Engineer: The target is a DUF4242 domain-containing protein from Mycobacteriaceae.

Target sequence: MLTADAPSSCCLAEWYLPDLTDELIDIYVARLVTASAAMRAEGADVHLMLTVAVPGDEVLYGVFDGCDPETVERTCERAGLTPERLSGKVGTRILHASESP

Starting minibinder sequence: SEYDATIIIVPPNVDPEKLIKEGTIIIIDGNGDIYRLIEGLLIEYFKEKKFRVFFSEEFLEKVSPEDREFLLEYFQ

The predicted pose of the binder on its target:
Amino acid sequence: MLTADAPSSCCLAEWYLPDLTDELIDIYVARLVTASAAMRAEGADVHLMLTVAVPGDEVLYGVFDGCDPETVERTCERAGLTPERLSGKVGTRILHASESP
Amino acid sequence: SEYDATIIIVPPNVDPEKLIKEGTIIIIDGNGDIYRLIEGLLIEYFKEKKFRVFFSEEFLEKVSPEDREFLLEYFQ
């Protein structure tokens, strides 16, 4: 145990997006942020935590907290981005630079 | 652990191979490398892959001040 954070359970969405450019990454992230906020305004407990874009692989990952996979899938559909894969029970950890594994 | 997958964000001085466990693991290090483990085979993307990370304000508010400083320094 390298860093003592409270355990979190998230959903991981994975999108394969052809010709992923920096401009498209900005657009897709903004759509996901906007869709998540809209879902929350309607009472859903969904929060976009982070995204990772790898343009060379044409892939975008999104990590969501506070909800089940069905709610995350609806959020993604609102953003116009149907995930190729959606995984539940995903944990996150941050290791500090001054600590060993 | 009770997770089906774990995402680990590591500092530059940590050997990612020592953190890889069974299951799907995505490791994001401060050197700009991404590692993914599929069925016990390591798939490594060293120095040739560029990635961009976005952290939401909700995420940054949940992490400790030390983690927040680390994330903003190395990934944004």
């Amino acid at each position: 145990m390298l860093t003592a954070d409270a355990p979190s359970s998230c959903c991981l969405a994975e999108w394969y997006l052809p010709d992923l450019t920096d401009e498209l990454i900005d657009i897709y992230v903004a759509r996901l942020v906007t869709a998540s906020a809209a879902m929350r305004a309607e009472g859903a407990d969904v929060h976009l935590m982070l995204t990772v874009a790898v343009p060379g692989d044409e892939v975008l990952y999104g990590v969501f907290d506070g909800c089940d996979p069905e709610t995350v899938e609806r959020t993604c559909e609102r953003a116009g981005l149907t995930p190729e894969r959606l995984s539940g029970k995903v944990g996150t950890r941050i290791l500090h630079a001054s600590e060993s594994p | 652990s009770e997770y089906d997958a774990t995402i680990i964000i590591v500092p530059p001085n940590v050997d990612p191979e020592k953190l890889i466990k069974e299951g799907t693991i995505i490791i994001i290090d401060g050197n700009g490398d991404i590692y993914r483990l599929i069925e016990g085979l390591l798939i490594e993307y060293f120095k040739e892959k560029k990635f961009r990370v976005f952290f939401s304000e909700e995420f940054l508010e949940k992490v400790s001040p030390e983690d927040r400083e680390f994330l903003l320094e190395y990934f944004q």

All structures and binding outcomes here are computed rather than measured.

Does I9F/F46D/F51V make the binder bind the target better?

Analyst: Yes, predicted binding goes up, and this becomes the working design. Binder F9 keeps the backbone hydrogen bonds to target R93 and L95, while its ring trades target I94 for L50 and T92, plausibly filling that surface better. Binder position 46 stays off the interface, and V51 only grazes target V54, where F51 rested. No edit can take sole credit.

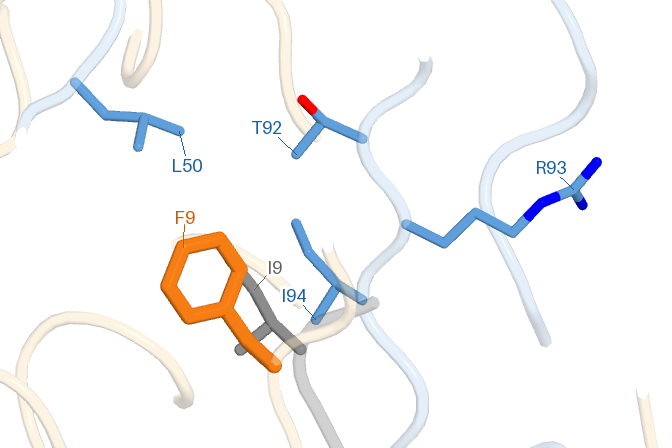
I9F beside target L50, T92, R93 and I94, with the old side chain gray, the new one orange and target residues blue. Throughout, dashed lines are the polar contacts of just the one model drawn; the description keeps to bonds found in a majority of the models.

Engineer: Which way does F9I/K50L/L71Y shift affinity?

Analyst: Sharply downward, in the prediction. Binder I9 retains its backbone bonds but gives up target L50 and T92. Binder L50 remains peripheral, and Y71 meets target I94 as leucine did. Losing the ring at position 9 is a likely contributor.

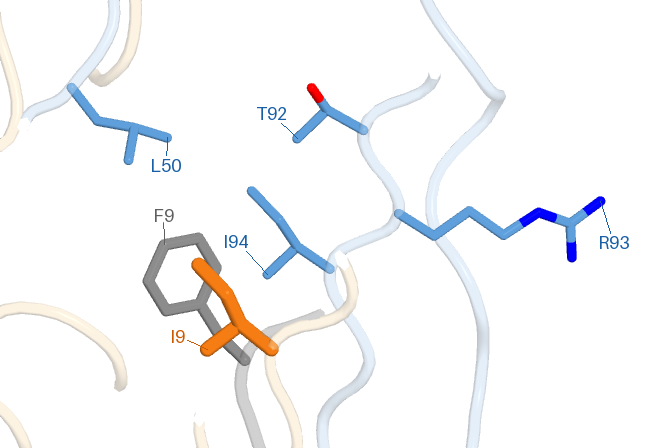
F9I with target L50, T92, R93 and I94.

Engineer: Is S1T/I28F/I43E a weaker or stronger partner?

Analyst: Weaker, as modelled. Binder F28 gains contact with target V52, while binder positions 1 and 43 stay disengaged. Elsewhere, binder R36 gains a salt bridge to target E14, but binder K49 and V63 lose target G56 and I94. These mixed changes don't clearly explain the decline.

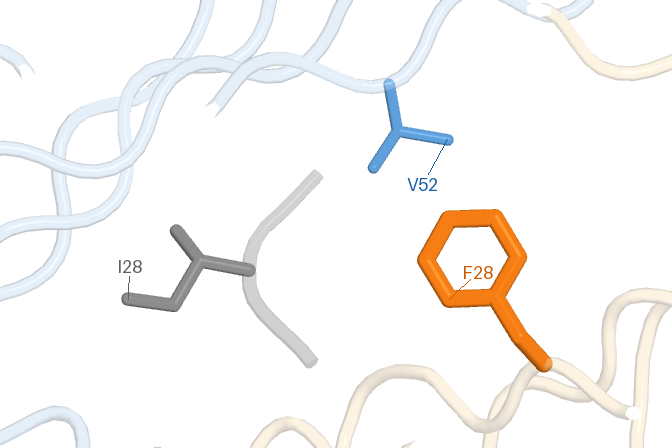
I28F near target V52, with the old binder laid onto the new pose.

Engineer: Is A5W/K50V worse at binding than the working design?

Analyst: No, they're predicted to be comparable, so the edits aren't kept. Binder W5 preserves alanine's backbone bonds to target K89 and G91 and extends its reach from V90 to L12 and S87. Binder V50 only skims the target, as lysine did. The extra contact brings no evident benefit.

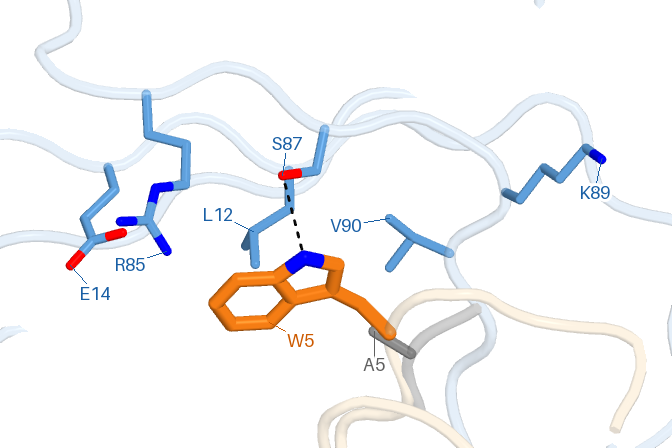
A5W among target L12, S87, K89 and V90.

Engineer: What's the binding outcome of A5F/F54T/E66S?

Analyst: No meaningful shift is predicted, and the working design stays. Binder F5 adds target S87. Binder T54 keeps its backbone bond to target T51 but loses the ring's contacts with V29, V33 and L48, while binder position 66 still just brushes target H96. Either that ring is dispensable or the edits offset each other.

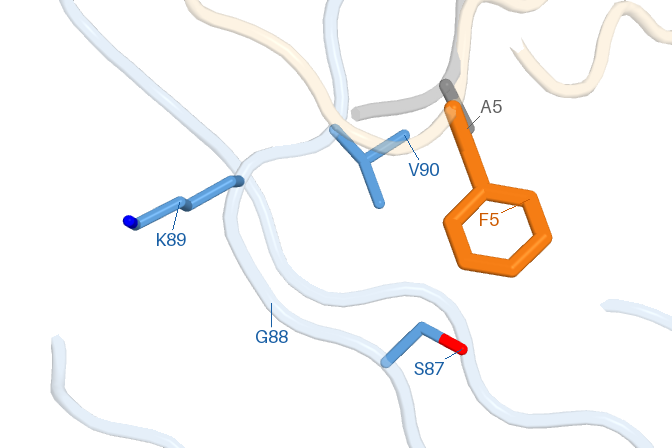
A5F alongside target S87, G88, K89 and V90.

Engineer: Should S56Y/F59A be considered a downgrade?

Analyst: Yes, a predicted downgrade. Binder S56 hydrogen-bonds through its side chain to the backbone of target L48 and M49. Tyrosine loses those bonds and spreads toward target V33, apparently displacing binder F54 from that area. Binder A59 keeps target M49 but cannot reach L50 or T92. Either edit could be costly.

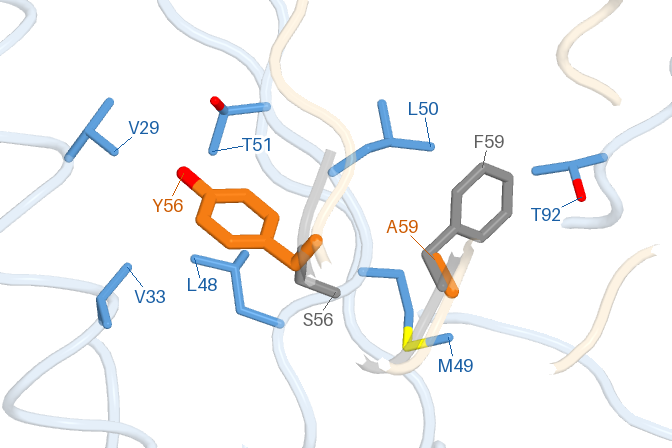
S56Y/F59A with target V33, L48, M49, L50 and T92.

Engineer: Does I28V/E66Q improve binding?

Analyst: No, computed binding stays about the same, and neither edit carries forward. Binder V28 and F9 pick up target V52, while binder I7 loses target V90. Binder Q66 is as marginal to target H96 as glutamate was, suggesting that the charge matters little.

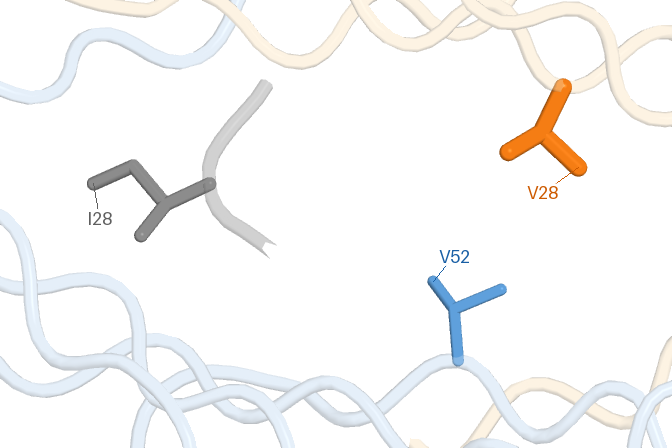
I28V near target V52, with the old binder superposed on the new pose.

Engineer: In which direction does F9Y/S56Y move affinity?

Analyst: Expected affinity drops steeply, and the pose shifts. Binder Y9 touches target I94 instead of L50 and T92, losing the backbone bonds to R93 and L95. Binder Y56 gains a hydrogen bond to target T51 but again sacrifices serine's side-chain bonds. Both tyrosines may be awkward fits beside the paired backbones.

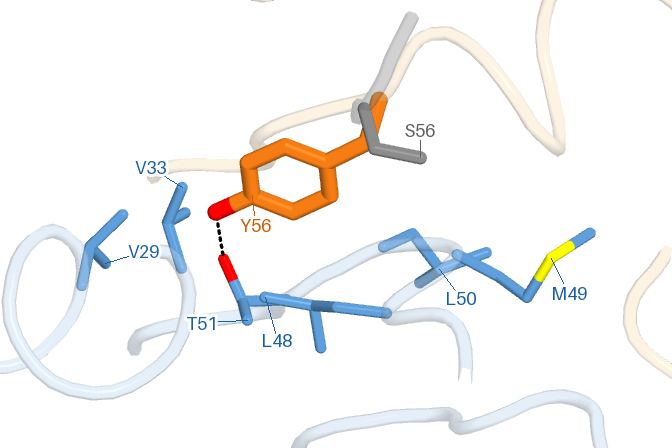
S56Y with target V29, V33, L48, M49, L50 and T51.

Engineer: Does S56L/E66R make a stronger or weaker partner?

Analyst: Much weaker, by prediction. The variant cannot be placed reliably, so its contacts are unknown. Leucine lacks the hydroxyl that binder S56 offers target L48 and M49, making it a suspect. Binder E66 hardly met target H96, but arginine could still contribute to the loss.

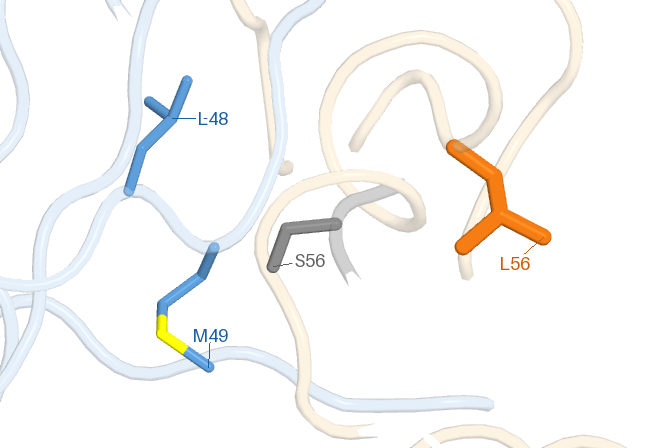
S56L near target L48 and M49, with the variant laid onto the earlier design's pose.

Engineer: Does Y3V/R52L bind worse than the working design?

Analyst: Yes, far worse in the computation, with no dependable bound arrangement. Binder Y3 lay against target K89, V90 and G91, and binder R52 formed salt bridges with target D22 and D26. Valine offers less surface and leucine cannot pair with acids, so two anchors may be weakened together.

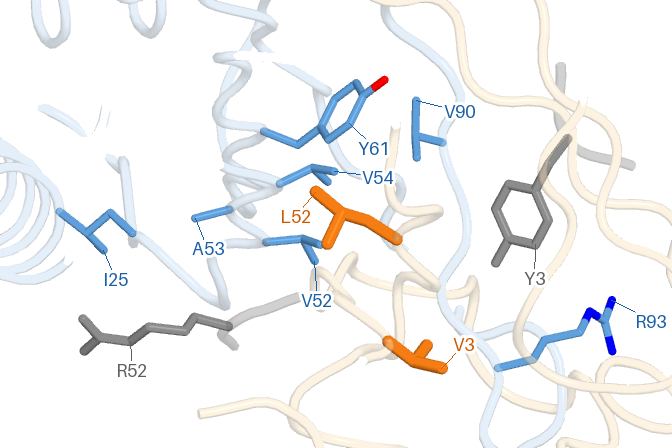
Y3V/R52L near target I25, A53 and V90, with the variant overlaid on the earlier design's pose.

Engineer: What happens to binding with D4H/D67F?

Analyst: A predicted reduction. Binder H4 still touches target K89 but loses its backbone bond there, as does binder A5. Binder F67 stays against target I94 without aspartate's hydrogen bond to H96. New nonpolar contacts elsewhere apparently don't repay the lost polar ones.

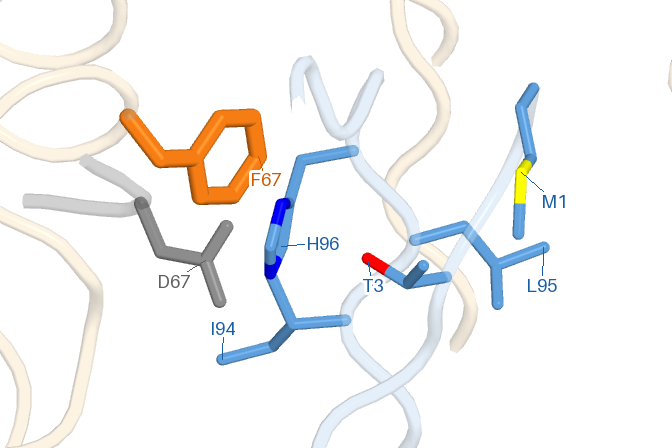
D67F beside target I94, L95 and H96.

Engineer: Would I7E/E58S count as a step down from the working design?

Analyst: Yes, a large predicted step down, with a shifted pose. Binder I7 sat against target V90 and bonded to the backbone of G91 and R93, whereas E7 holds no lasting contact. Binder Y3 and D4 lose contacts too, while S58 settles against target M49, which glutamate only grazed. A charge at this nonpolar spot probably disrupts the strand pairing.

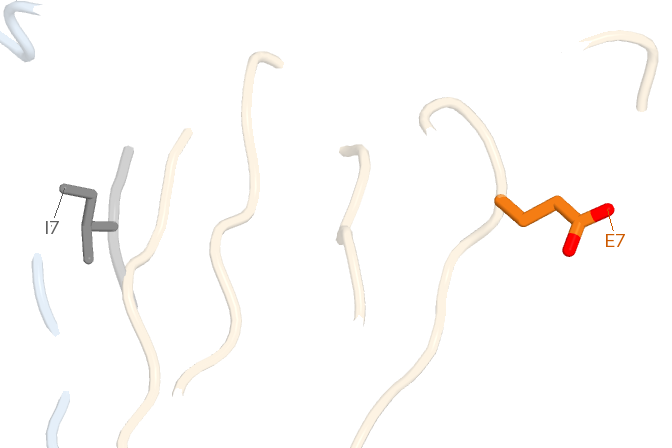
I7E, with the old binder laid onto the new pose and no target residue close enough to draw.

Engineer: Does V10I/I28Y help the binder hold the target?

Analyst: No, it is predicted to bind worse. Binder I10 touches target L95 as valine did, and position 28 has no stable contact before or after. Binder F59 loses target T92, but other contacts appear, so the cause is unclear.

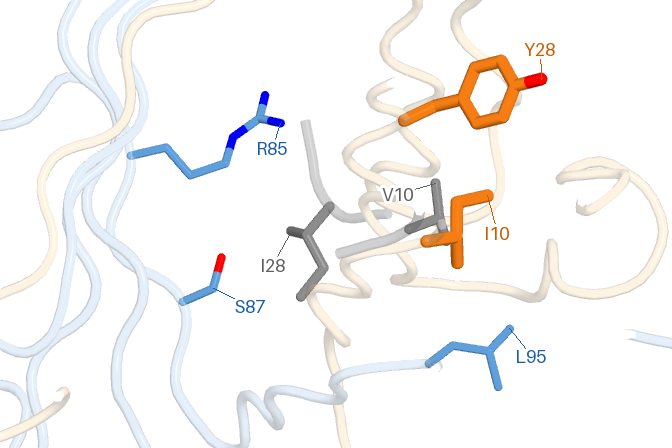
V10I/I28Y with target R85, S87 and L95.

Engineer: Where does F9Y/L71H send affinity?

Analyst: Far downward, as computed. Binder Y9 keeps its backbone bonds this time, yet again leaves target L50 and T92 for I94. That suggests its hydroxyl is unwelcome where phenylalanine sits. The more polar binder H71 also loses leucine's contact with target I94 and may share the blame.

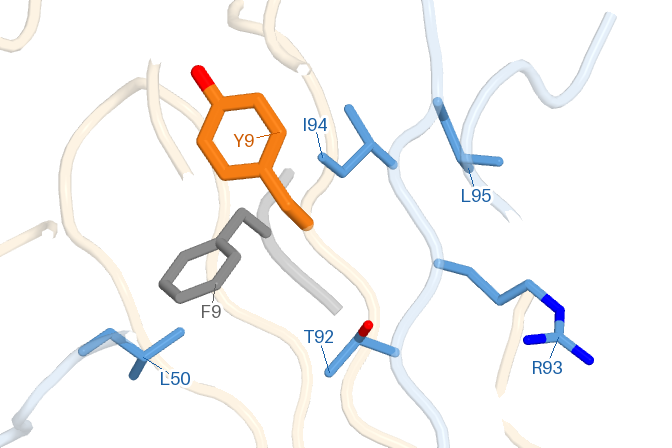
F9Y among target L50, T92, R93, I94 and L95.

Engineer: Is the S1F/F54W variant a weaker or stronger partner?

Analyst: Weaker, the prediction suggests. Binder position 1 remains disengaged. Binder W54 keeps phenylalanine's contacts and adds target L50, while binder A5 loses its backbone bond to target K89. Tryptophan may be too bulky, though the contacts don't establish that.

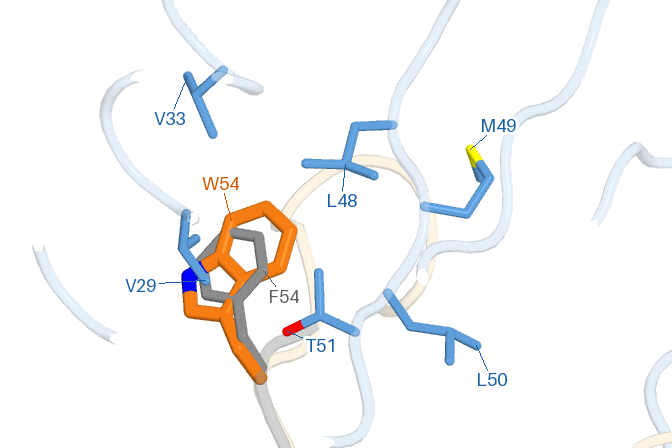
F54W against target V29, V33, L48, L50 and T51.

Engineer: Is A5K/F54L a poorer binder than the working design?

Analyst: No, it's predicted to be better, and becomes the working design. Binder K5 retains alanine's contacts and adds target S87. Binder L54 keeps target V29 and the T51 backbone bond but releases V33 and L48. Binder I7 gains target L12, while contacts with target T92 and I94 thin out. The contacts don't readily explain the gain, and neither edit is isolated.

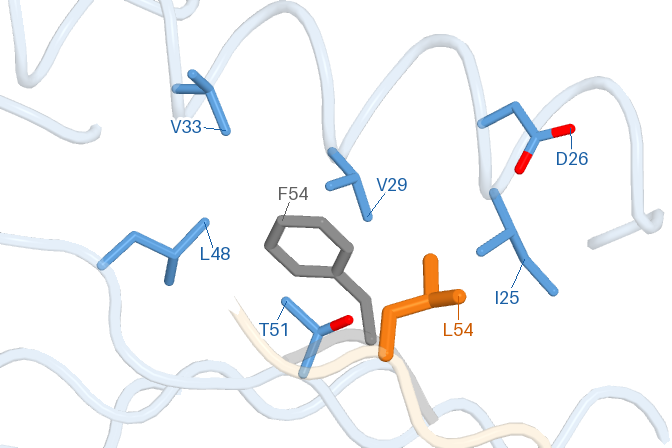
F54L with target V29, V33, L48 and T51.

Engineer: How does binding fare with I26L/I38E?

Analyst: A predicted improvement, and both edits join the working design. Binder L26 rests against target Y61 as isoleucine did. Binder position 38, previously out of contact, now brings glutamate to the edge of target R85, perhaps adding a weak attraction. Binder I34 also reaches target Y61, and binder K5 hydrogen-bonds to the backbone of target G88. These gains may outweigh binder E58 approaching the like-charged target D65.

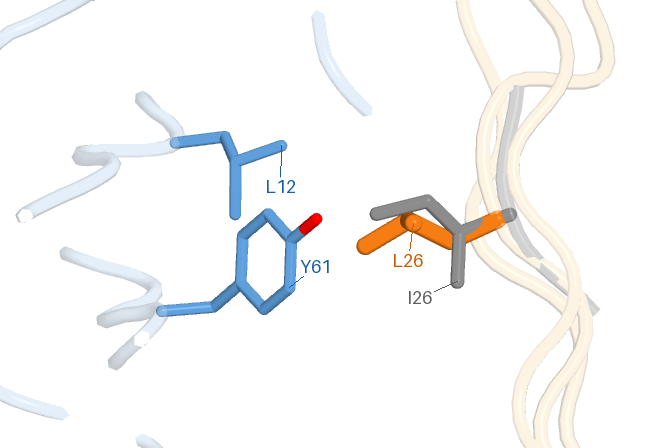
I26L beside target L12 and Y61.

Engineer: Which design is best overall?

Analyst: This one, carrying A5K/I9F/I26L/I38E/F46D/F51V/F54L. It is predicted to bind far better than the start, with a confidently modelled interface.

Final sequence: SEYDKTIIFVPPNVDPEKLIKEGTILIIDGNGDIYRLEEGLLIEYDKEKKVRVLFSEEFLEKVSPEDREFLLEYFQ

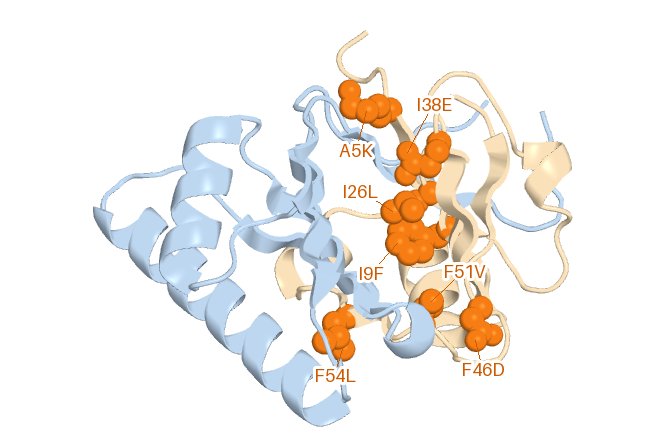
The whole final complex, with the target pale blue, the binder pale orange and side chains that differ from the start as orange spheres.

Engineer: What does this target want from a binder?

Analyst: The predictions favor backbone pairing along two stretches: binder residues 4 to 9 with target K89 to L95, and binder residues 52 to 56 with target M49 to A53. Side-chain preferences are inferences, because the edits came in groups.

On the binder's first stretch, they favor tyrosine at 3, a nonpolar residue at 7 against target V90, and phenylalanine at 9 facing target L50. Binder position 5 accepts varied side chains, with lysine in the best design.

On the second, they favor arginine at 52 for target D22 and D26, a moderate side chain such as leucine at 54, and serine at 56 to bond with the target backbone. Around these, binder F59 covers target M49 and L50, binder L26 and L71 meet target Y61 and I94 respectively, and binder D67 hydrogen-bonds to target H96.

In the binder, the predictions argue against charge at 7, tyrosine or isoleucine at 9, aromatic rings at 28, tryptophan at 54 and bulk at 56. They give no support to adding hydrophobic surface at the expense of existing hydrogen bonds or salt bridges.